# Mutating a minibinder against a DUF262 domain-containing protein

The target is a DUF262 domain-containing protein from *Desulfovibrio* sp.

Target sequence: MRQWRGSWFHAQDRAYCLEQVLPRGFHRDLLPGERPLGAFVLPPFQRPSVWTVQQQVRLIESILDELPVPPYVVNKDLEDGYRYDRWLLDGQQRITAVLGFVNGEFPVRGLKFADVGKSDQAWFMNRPFHCLETELRDEMLLQDVYERLAYGGTPHQPPTCTVPGQGNTGSSTGRAAD

Starting binder: SDDEEKLIKYYLMFRRIFDAFLSAEDEEDLKEAYEEFAKELDEKGFSDRFMEFLEEVFKTFLRQIKEEEEQ

Modelled complex:
């Protein structure tokens, strides 16, 4: 069911940590075109990651320096069938970097993750990695949200039937949670 | 919804800044990006706290790039 009021995008900030991105089971089998990434499902329309190893290292170093990183955007769908649950709408590259480091694909500060001491591994996995959590059950709306986030554009699209527009709307925000 | 629109505005700006700094090739490239974002944020009326945040992010990436160039 489409939202009838206001914003096309309704999300809640969740203060999670890096451990939340690690693989865990799904409530359903993935459909053709879907791909797993850690705890999440890549929608069939999502583009492959294009970050270099250097960019991935810089992300991990930012986490180690306790710099807030941009939240990822994930959908929640707890209805029967879990059709769109854990669809990842933004943050594929950041999550790929975290998983790549934890899986030993590249060193950071001279060490691969497995060679980091166990207490430092636990500390790392408890670093903040917030998400914005949507609750949508319409694939076309989910694709519209993905495209808006992927292209940095701000199409003005009401919840039902508006043609997307281009706009840079300047307004301050009070409190995005990190 | 005004809160939601502000959340999206700040999220998209934060993501643009982070991606640009993360992709900078050297110190000069990073400085140019920082100056361009600082101007854009000022023109669009982002809060002083967000401007301070931009500077903190810049300093972090500047340190990272300097360390890379020393290797």
């Amino acid at each position: 069911m489409r939202q009838w009021r206001g914003s096309w995008f309704h999300a809640q900030d969740r203060a999670y940590c890096l451990e939340q991105v690690l693989p865990r089971g799904f409530h359903r089998d993935l459909l053709p075109g879907e791909r797993p990434l850690g705890a999440f499902v890549l929608p069939p329309f999502q583009r492959p990651s294009v970050w270099t190893v250097q960019q991935q290292v810089r992300l991990i170093e930012s986490i180690l320096d306790e710099l807030p990183v941009p939240p990822y955007v994930v959908n929640k769908d707890l209805e029967d069938g879990y059709r769109y649950d854990r669809w990842l709408l933004d943050g594929q590259q950041r999550i790929t970097a975290v998983l790549g480091f934890v899986n030993g694909e590249f060193p950071v500060r001279g060490l691969k993750f497995a060679d980091v001491g166990k207490s430092d591994q636990a500390w790392f996995m408890n670093r903040p990695f917030h998400c914005l959590e949507t609750e949508l059950r319409d694939e076309m709306l989910l694709q519209d949200v993905y495209e808006r986030l992927a292209y940095g554009g701000t199409p003005h699209q009401p919840p039902t039937c508006t043609v997307p527009g281009q706009g840079n709307t300047g307004s301050s925000t009070g409190r995005a949670a990190d | 919804s005004d809160d939601e629109e502000k959340l999206i505005k700040y999220y998209l700006m934060f993501r643009r800044i982070f991606d640009a700094f993360l992709s900078a090739e050297d110190e000069e490239d990073l400085k140019e990006a920082y100056e361009e974002f600082a101007k854009e944020l000022d023109e669009k009326g982002f809060s002083d706290r967000f401007m301070e945040f931009l500077e903190e992010v810049f300093k972090t990436f500047l340190r990272q790039i300097k360390e890379e160039e020393e290797q």

All structures and effects on binding described here are predicted by computer, and none has been measured in a laboratory.

## Mutant 1: Asn4, Asn10, Gln68

The binder takes asparagine in place of both Glu4 and Tyr10, and glutamine in place of Glu68. Glu4 hydrogen-bonds to target His10, Tyr10 has no lasting contact, and Glu68 forms a salt bridge with target Arg58.

By the score, the mutant is about level with the start, which is retained. Asn4 hydrogen-bonds to the backbone of target Phe9 and Ala11, and Gln68 to target Arg58, so neutral polar groups may substitute adequately here.

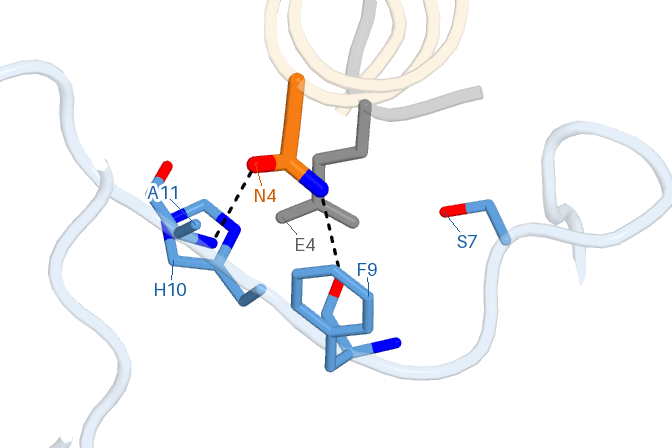
Asparagine (orange) in place of Glu4 (gray), with target Ser7, Phe9, His10 and Ala11 (blue). Each close-up shows one of several predicted models, with close polar atoms joined by dashes; the text follows the consensus of the predictions, so the two can differ.

## Mutant 2: Ala5, Gln18

Alanine goes in place of Glu5, which grazes target Arg148, and glutamine in place of Phe18, which rests against target Leu59, Ser62, Val69 and Pro70.

The pair is inferior by the score. Ala5 has no steady partner and Gln18 keeps only target Pro70. A polar amide probably suits this largely nonpolar patch poorly, though its effect is not isolated.

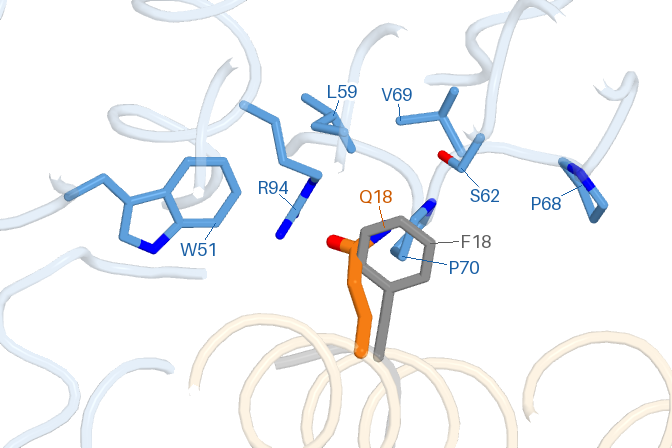
Glutamine in place of Phe18, with target Leu59, Ser62, Val69 and Pro70.

## Mutant 3: His4, Tyr15

This mutant has histidine in place of Glu4, the partner of target His10, and tyrosine in place of Arg15, which salt-bridges target Asp90 and hydrogen-bonds to the backbone of target Leu149.

It proves far inferior to the start. His4 only skims the target, while Tyr15 lies against target Pro70 and Arg94. Losing the polar links at both positions may explain the drop.

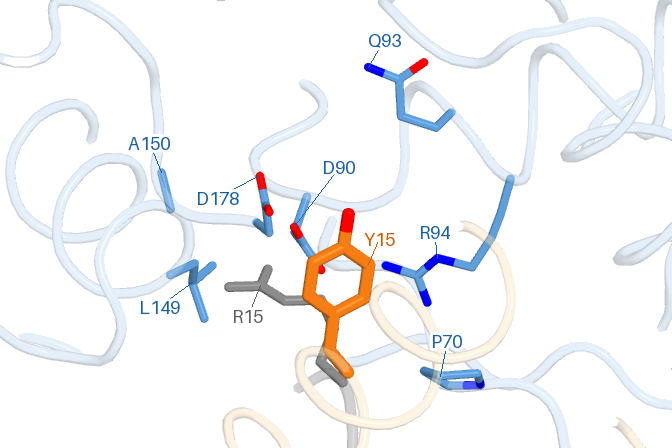
Tyrosine in place of Arg15, with target Pro70, Asp90, Arg94 and Leu149.

## Mutant 4: Ile4, Lys63, Tyr68

The mutations are isoleucine in place of Glu4, lysine in place of Arg63 and tyrosine in place of Glu68. Arg63 brushes target Asp65; between them, the glutamates engage target His10, Gln54 and Arg58.

By the score, this is far inferior. Ile4 and Lys63 make no lasting contacts, and Tyr68 hydrogen-bonds to target Glu61 instead. The glutamates' lost polar contacts are a plausible cost.

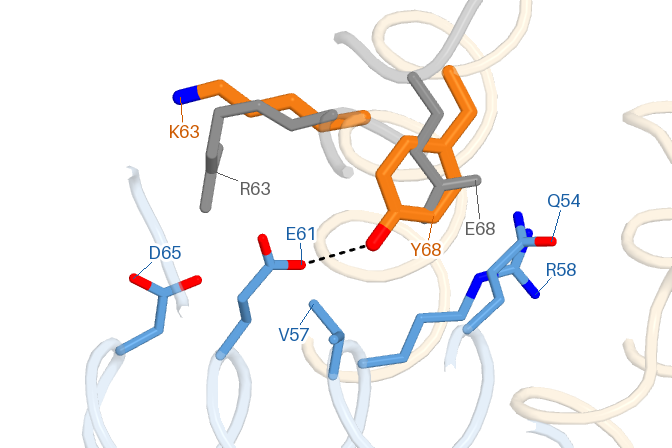
Tyrosine in place of Glu68 and lysine in place of Arg63, with target Gln54, Arg58, Glu61 and Asp65.

## Mutant 5: Trp14, Val60, Ile64

Tryptophan goes in place of Phe14, valine in place of Thr60 and isoleucine in place of Gln64. Phe14 covers target Val69, Pro70 and Pro71, Thr60 meets target Leu67, and Gln64 touches target Glu61 and hydrogen-bonds to target Ser62.

Superior by the score, this becomes the best design so far. Trp14 additionally reaches target Pro68, Val60 adds target Asp65, and Ile64 lies against target Glu61 and Ser62. Broader nonpolar packing probably helps, but no single mutation can be credited.

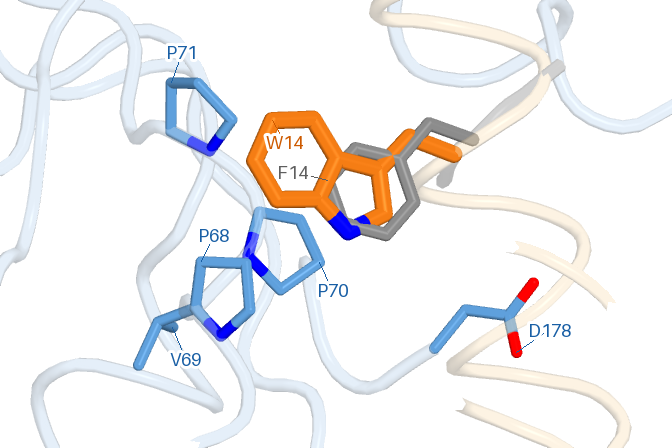
Tryptophan in place of Phe14, with target Pro68, Val69, Pro70 and Pro71.

## Mutant 6: Leu8, Ala23

Mutant 5 receives leucine in place of Ile8, which contacts target Trp4, Trp8 and Phe9, and alanine in place of Ser23, which hydrogen-bonds to target Gln55.

The result is superior by the score, and both mutations carry forward. Leu8 keeps target Trp8 and Phe9, while Ala23 makes only glancing contact. The binder shifts and its Tyr11 gains hydrogen bonds to target Arg94 and the Pro71 backbone, suggesting a better overall fit.

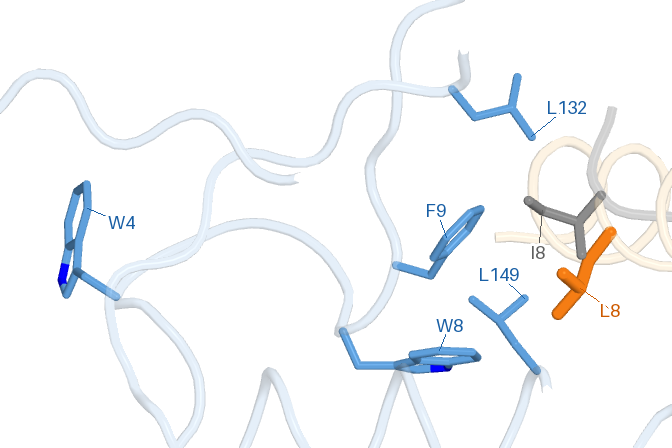
Leucine in place of Ile8, with target Trp4, Trp8 and Phe9.

## Mutant 7: Ser11, Tyr16, Phe22

Serine goes in place of Tyr11, tyrosine in place of Arg16 and phenylalanine in place of Leu22. Tyr11 packs against target Pro71, Val73 and Leu132, Arg16 has no steady partner, and Leu22 meets target Trp51, Arg58 and Leu59.

Against mutant 6, this is far inferior. Ser11 retains only target Leu132, Tyr16 stays unengaged, and Phe22 adds target Gln55. Serine may be too small for its site, or phenylalanine too bulky.

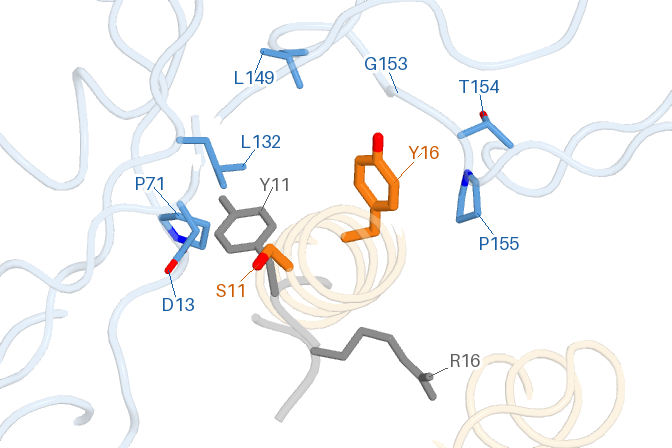
Serine in place of Tyr11 and tyrosine in place of Arg16, with target Pro71, Leu132 and Thr154.

## Mutant 8: Met12, Gln63

Here methionine stands in place of Leu12, which touches target Gly152, and glutamine in place of Arg63, now salt-bridged to target Asp65.

The score is essentially unchanged, and neither mutation is kept. Met12 adds target Leu149, while Gln63 disengages. Either the salt bridge matters little or the added packing offsets its loss.

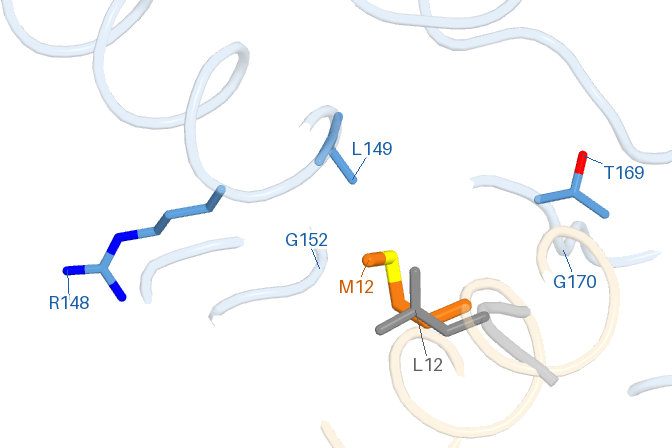
Methionine in place of Leu12, with target Leu149 and Gly152.

## Mutant 9: Asp16, Ala60

Aspartate goes in place of the unengaged Arg16, and alanine in place of Val60, which contacts target Asp65 and Leu67.

The mutant is inferior to the best design so far. Asp16 gains a hydrogen bond to the backbone of target Thr154, but Ala60 reaches only target Leu67. Reduced packing or the charge reversal may outweigh that bond.

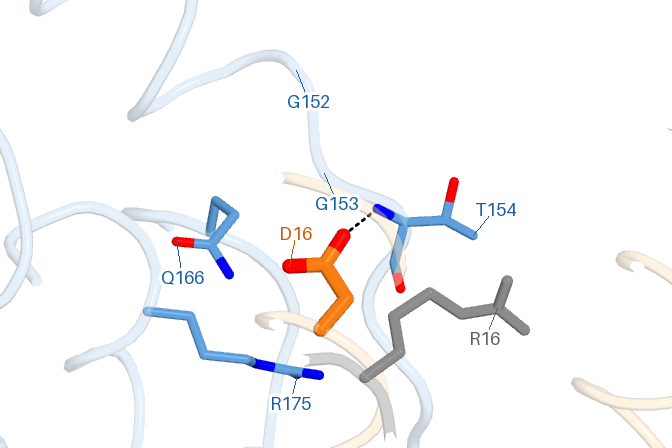
Aspartate in place of Arg16, with target Gly152, Gly153 and Thr154.

## Mutant 10: Arg8, Ile11, Phe60

The binder takes arginine in place of Leu8, isoleucine in place of Tyr11 and phenylalanine in place of Val60. Leu8 meets target Trp8 and Phe9, Tyr11 hydrogen-bonds to target Pro71, Asp90 and Arg94, and Val60 touches target Asp65 and Leu67.

This combination is far inferior by the score. Arg8 loses target Trp8, Ile11 packs without those hydrogen bonds, and Phe60 adds target Ser62. New charge or bulk may displace the binder, whose Trp14 also loses contacts.

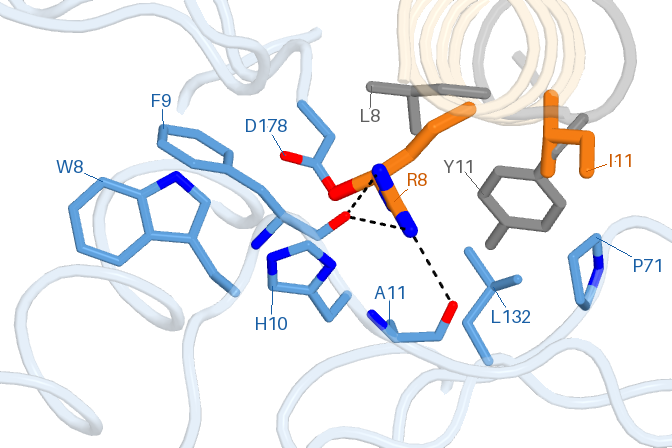
Isoleucine in place of Tyr11 and arginine in place of Leu8, with target Trp8, Phe9, Pro71 and Leu132.

## Mutant 11: Lys57, Ile60

Lysine goes in place of Val57 and isoleucine in place of Val60. Both valines lean on target Leu67.

The score marks the pair as far inferior. Both new residues still touch that leucine, but Ile60 misses target Asp65 and binder Phe53 leaves target Pro68. A charge beside the leucine, extra bulk, or both may unsettle this helix.

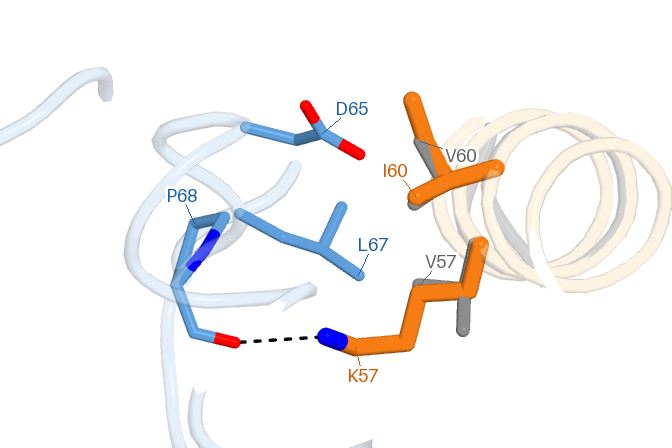
Isoleucine in place of Val60 and lysine in place of Val57, with target Asp65, Leu67 and Pro68 and the old binder overlaid on the new pose.

## Mutant 12: Trp22, Lys63

This mutant carries tryptophan in place of Leu22, which sits against target Trp51, Arg58 and Leu59, and lysine in place of Arg63, the partner of target Asp65.

It is far inferior to mutant 6. Trp22 extends to target Pro70 and Arg94 but loses a backbone hydrogen bond to target Arg58. Binder Phe18 leaves target Leu59, suggesting crowding. Lys63 preserves the salt bridge but may be repelled by target Arg109.

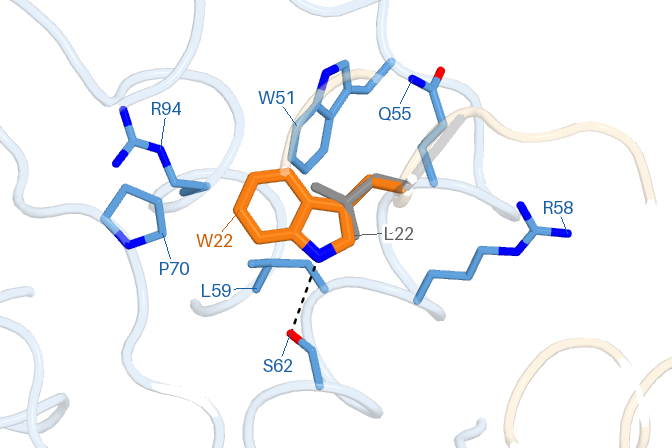
Tryptophan in place of Leu22, with target Trp51, Arg58 and Leu59 and the old binder overlaid on the new pose.

## Mutant 13: Arg11, Glu14, Glu24

Arginine goes in place of Tyr11, and glutamate in place of both Trp14 and Ala24. Both rings touch the target's Pro68–Pro71 loop, while the Ala24 backbone hydrogen-bonds to target Arg58.

By the score, the trio is far inferior. Arg11 salt-bridges target Asp13, Glu14 retains only target Pro70, and Glu24 preserves the backbone bond. Charged groups probably cover the nonpolar loop poorly.

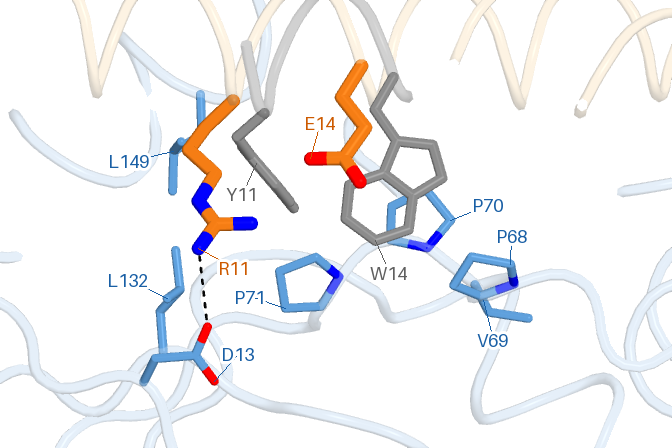
Arginine in place of Tyr11 and glutamate in place of Trp14, with target Asp13 and Pro68–Pro71.

## Mutant 14: Ile23, Ile60, Leu61

The mutations put isoleucine in place of both Ala23 and Val60, and leucine in place of Phe61. Ala23 grazes target Gln55 and Arg58, Val60 contacts target Asp65 and Leu67, and Phe61 meets target Ser62 and Leu67.

The outcome is far inferior by the score. Ile23 presses against target Gln55, Ile60 keeps valine's partners, and Leu61 loses target Ser62. Binder Trp14 also loses contacts, so altered shapes may disturb the whole fit.

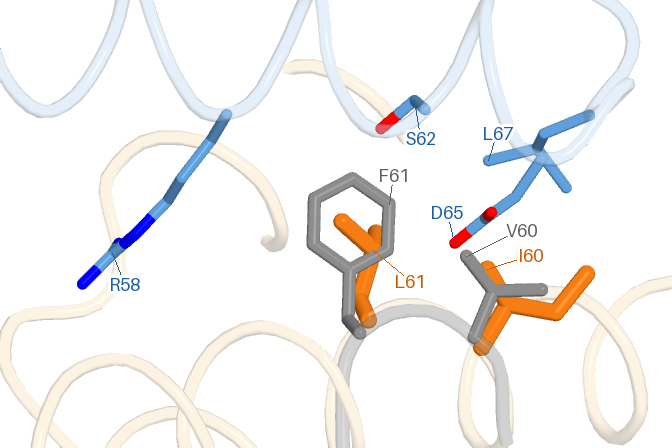
Isoleucine in place of Val60 and leucine in place of Phe61, with target Ser62, Asp65 and Leu67.

## Mutant 15: Ser11, Tyr61, Asn64

Serine goes in place of Tyr11, tyrosine in place of Phe61 and asparagine in place of Ile64. Tyr11 spans target Pro71, Val73 and Leu132; the other two share target Ser62.

This mutant is far inferior to the best design so far. Ser11 keeps only target Pro71, Tyr61 only target Leu67, and Asn64 hydrogen-bonds to target Asp65. Lost nonpolar packing is the likely cost.

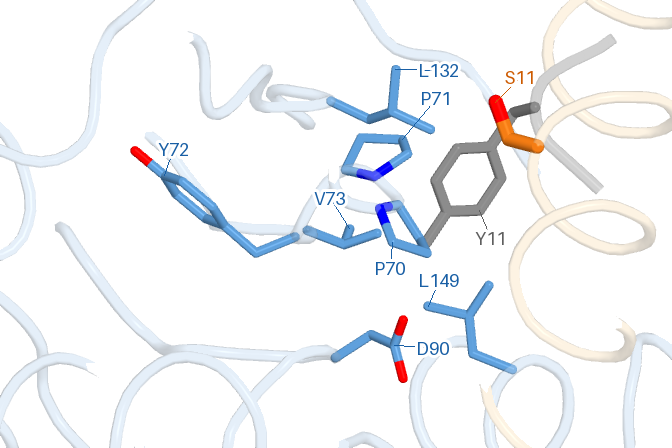
Serine in place of Tyr11, with target Pro71, Val73, Asp90 and Leu132.

## Mutant 16: Ile11, Ile57

Isoleucine stands in place of Tyr11, which hydrogen-bonds to target Pro71, Asp90 and Arg94, and in place of Val57, which touches target Leu67.

The score shows little difference, so mutant 6 stays. Ile11 packs against target Pro71 and Leu132, and Ile57 against target Leu67. Nonpolar bulk at binder position 11 seems to matter more than tyrosine's hydrogen bonds, which points toward Arg8 or Phe60 as the trouble in mutant 10.

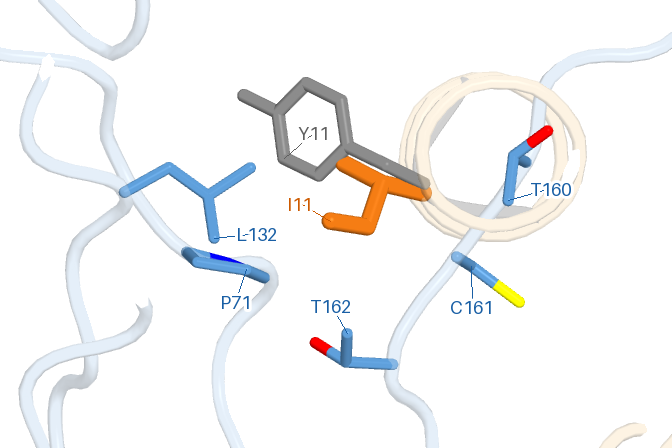
Isoleucine in place of Tyr11, with target Pro71 and Leu132 and the old binder overlaid on the new pose.

## Mutant 17: Leu21, Ile68

Leucine goes in place of Phe21, which skims target Arg58, and isoleucine in place of Glu68, which salt-bridges that arginine and hydrogen-bonds to target Gln54.

Together they are far inferior by the score. Leu21 keeps its faint contact, while Ile68 merely brushes target Glu61. Losing the polar links probably contributes.

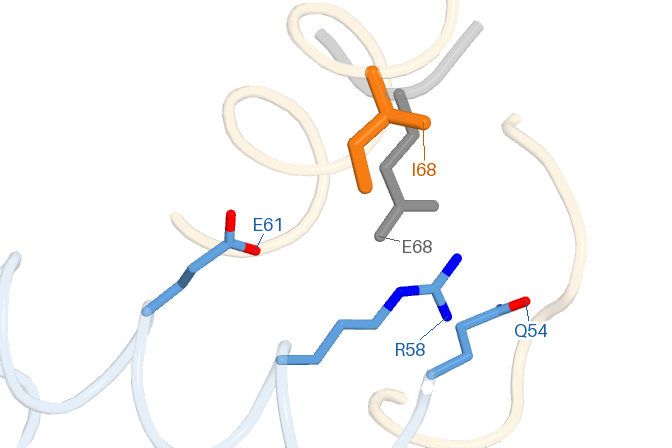
Isoleucine in place of Glu68, with target Gln54, Arg58 and Glu61.

## Mutant 18: Ala12, Leu68

The binder takes alanine in place of Leu12, which touches target Gly152, and leucine in place of Glu68, the partner of target Gln54 and Arg58.

By the score, this is far inferior to mutant 6. Ala12 still meets target Gly152, but Leu68 loses both polar partners. This again suggests a need for hydrogen bonding there, although shrinking Leu12 may also matter.

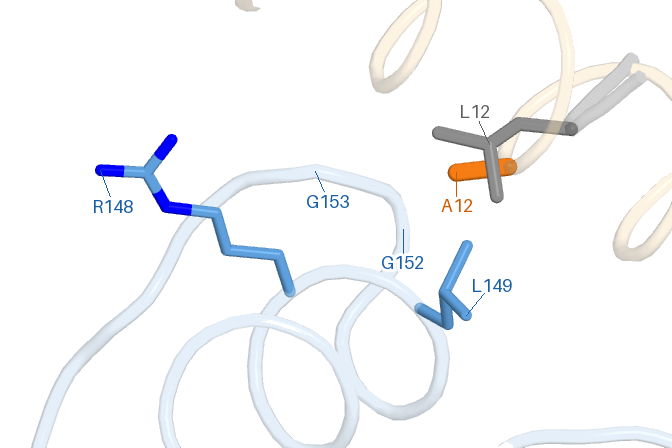
Alanine in place of Leu12, with target Leu149 and Gly152.

## The best design and what the target favors

Mutant 6 is the best overall, far superior to the start by the score, with a confidently predicted interface. It carries Leu8, Trp14, Ala23, Val60 and Ile64.

Final binder: SDDEEKLLKYYLMWRRIFDAFLAAEDEEDLKEAYEEFAKELDEKGFSDRFMEFLEEVFKVFLRIIKEEEEQ

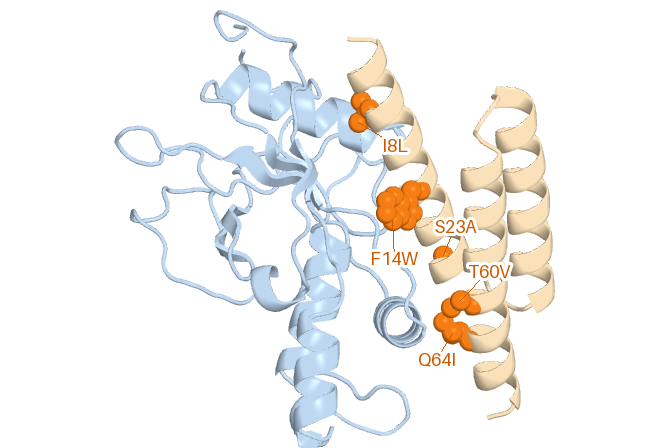
The final complex, with the target pale blue, the binder pale orange and side chains that differ from the start as orange spheres.

Because the mutations come in groups, preferences at single positions are inferences. On the binder's first helix, the predictions favor leucine at 8 against target Trp8 and Phe9, tyrosine or isoleucine at 11 against target Pro71 and Leu132, and aromatic rings at 14 and 18 along the target's Leu67–Pro71 loop. They also favor Arg15 paired with target Asp90, and Leu22 beside target Trp51 and Leu59.

On the third helix, they favor Val57, Val60 and Phe61 around target Leu67, Ile64 against target Glu61 and Ser62, and glutamate or glutamine at 68 to engage target Arg58.

The predictions disfavor charged or small polar residues at the nonpolar sites, extra bulk at binder positions 22 and 60, and hydrophobic replacements for Arg15 or Glu68.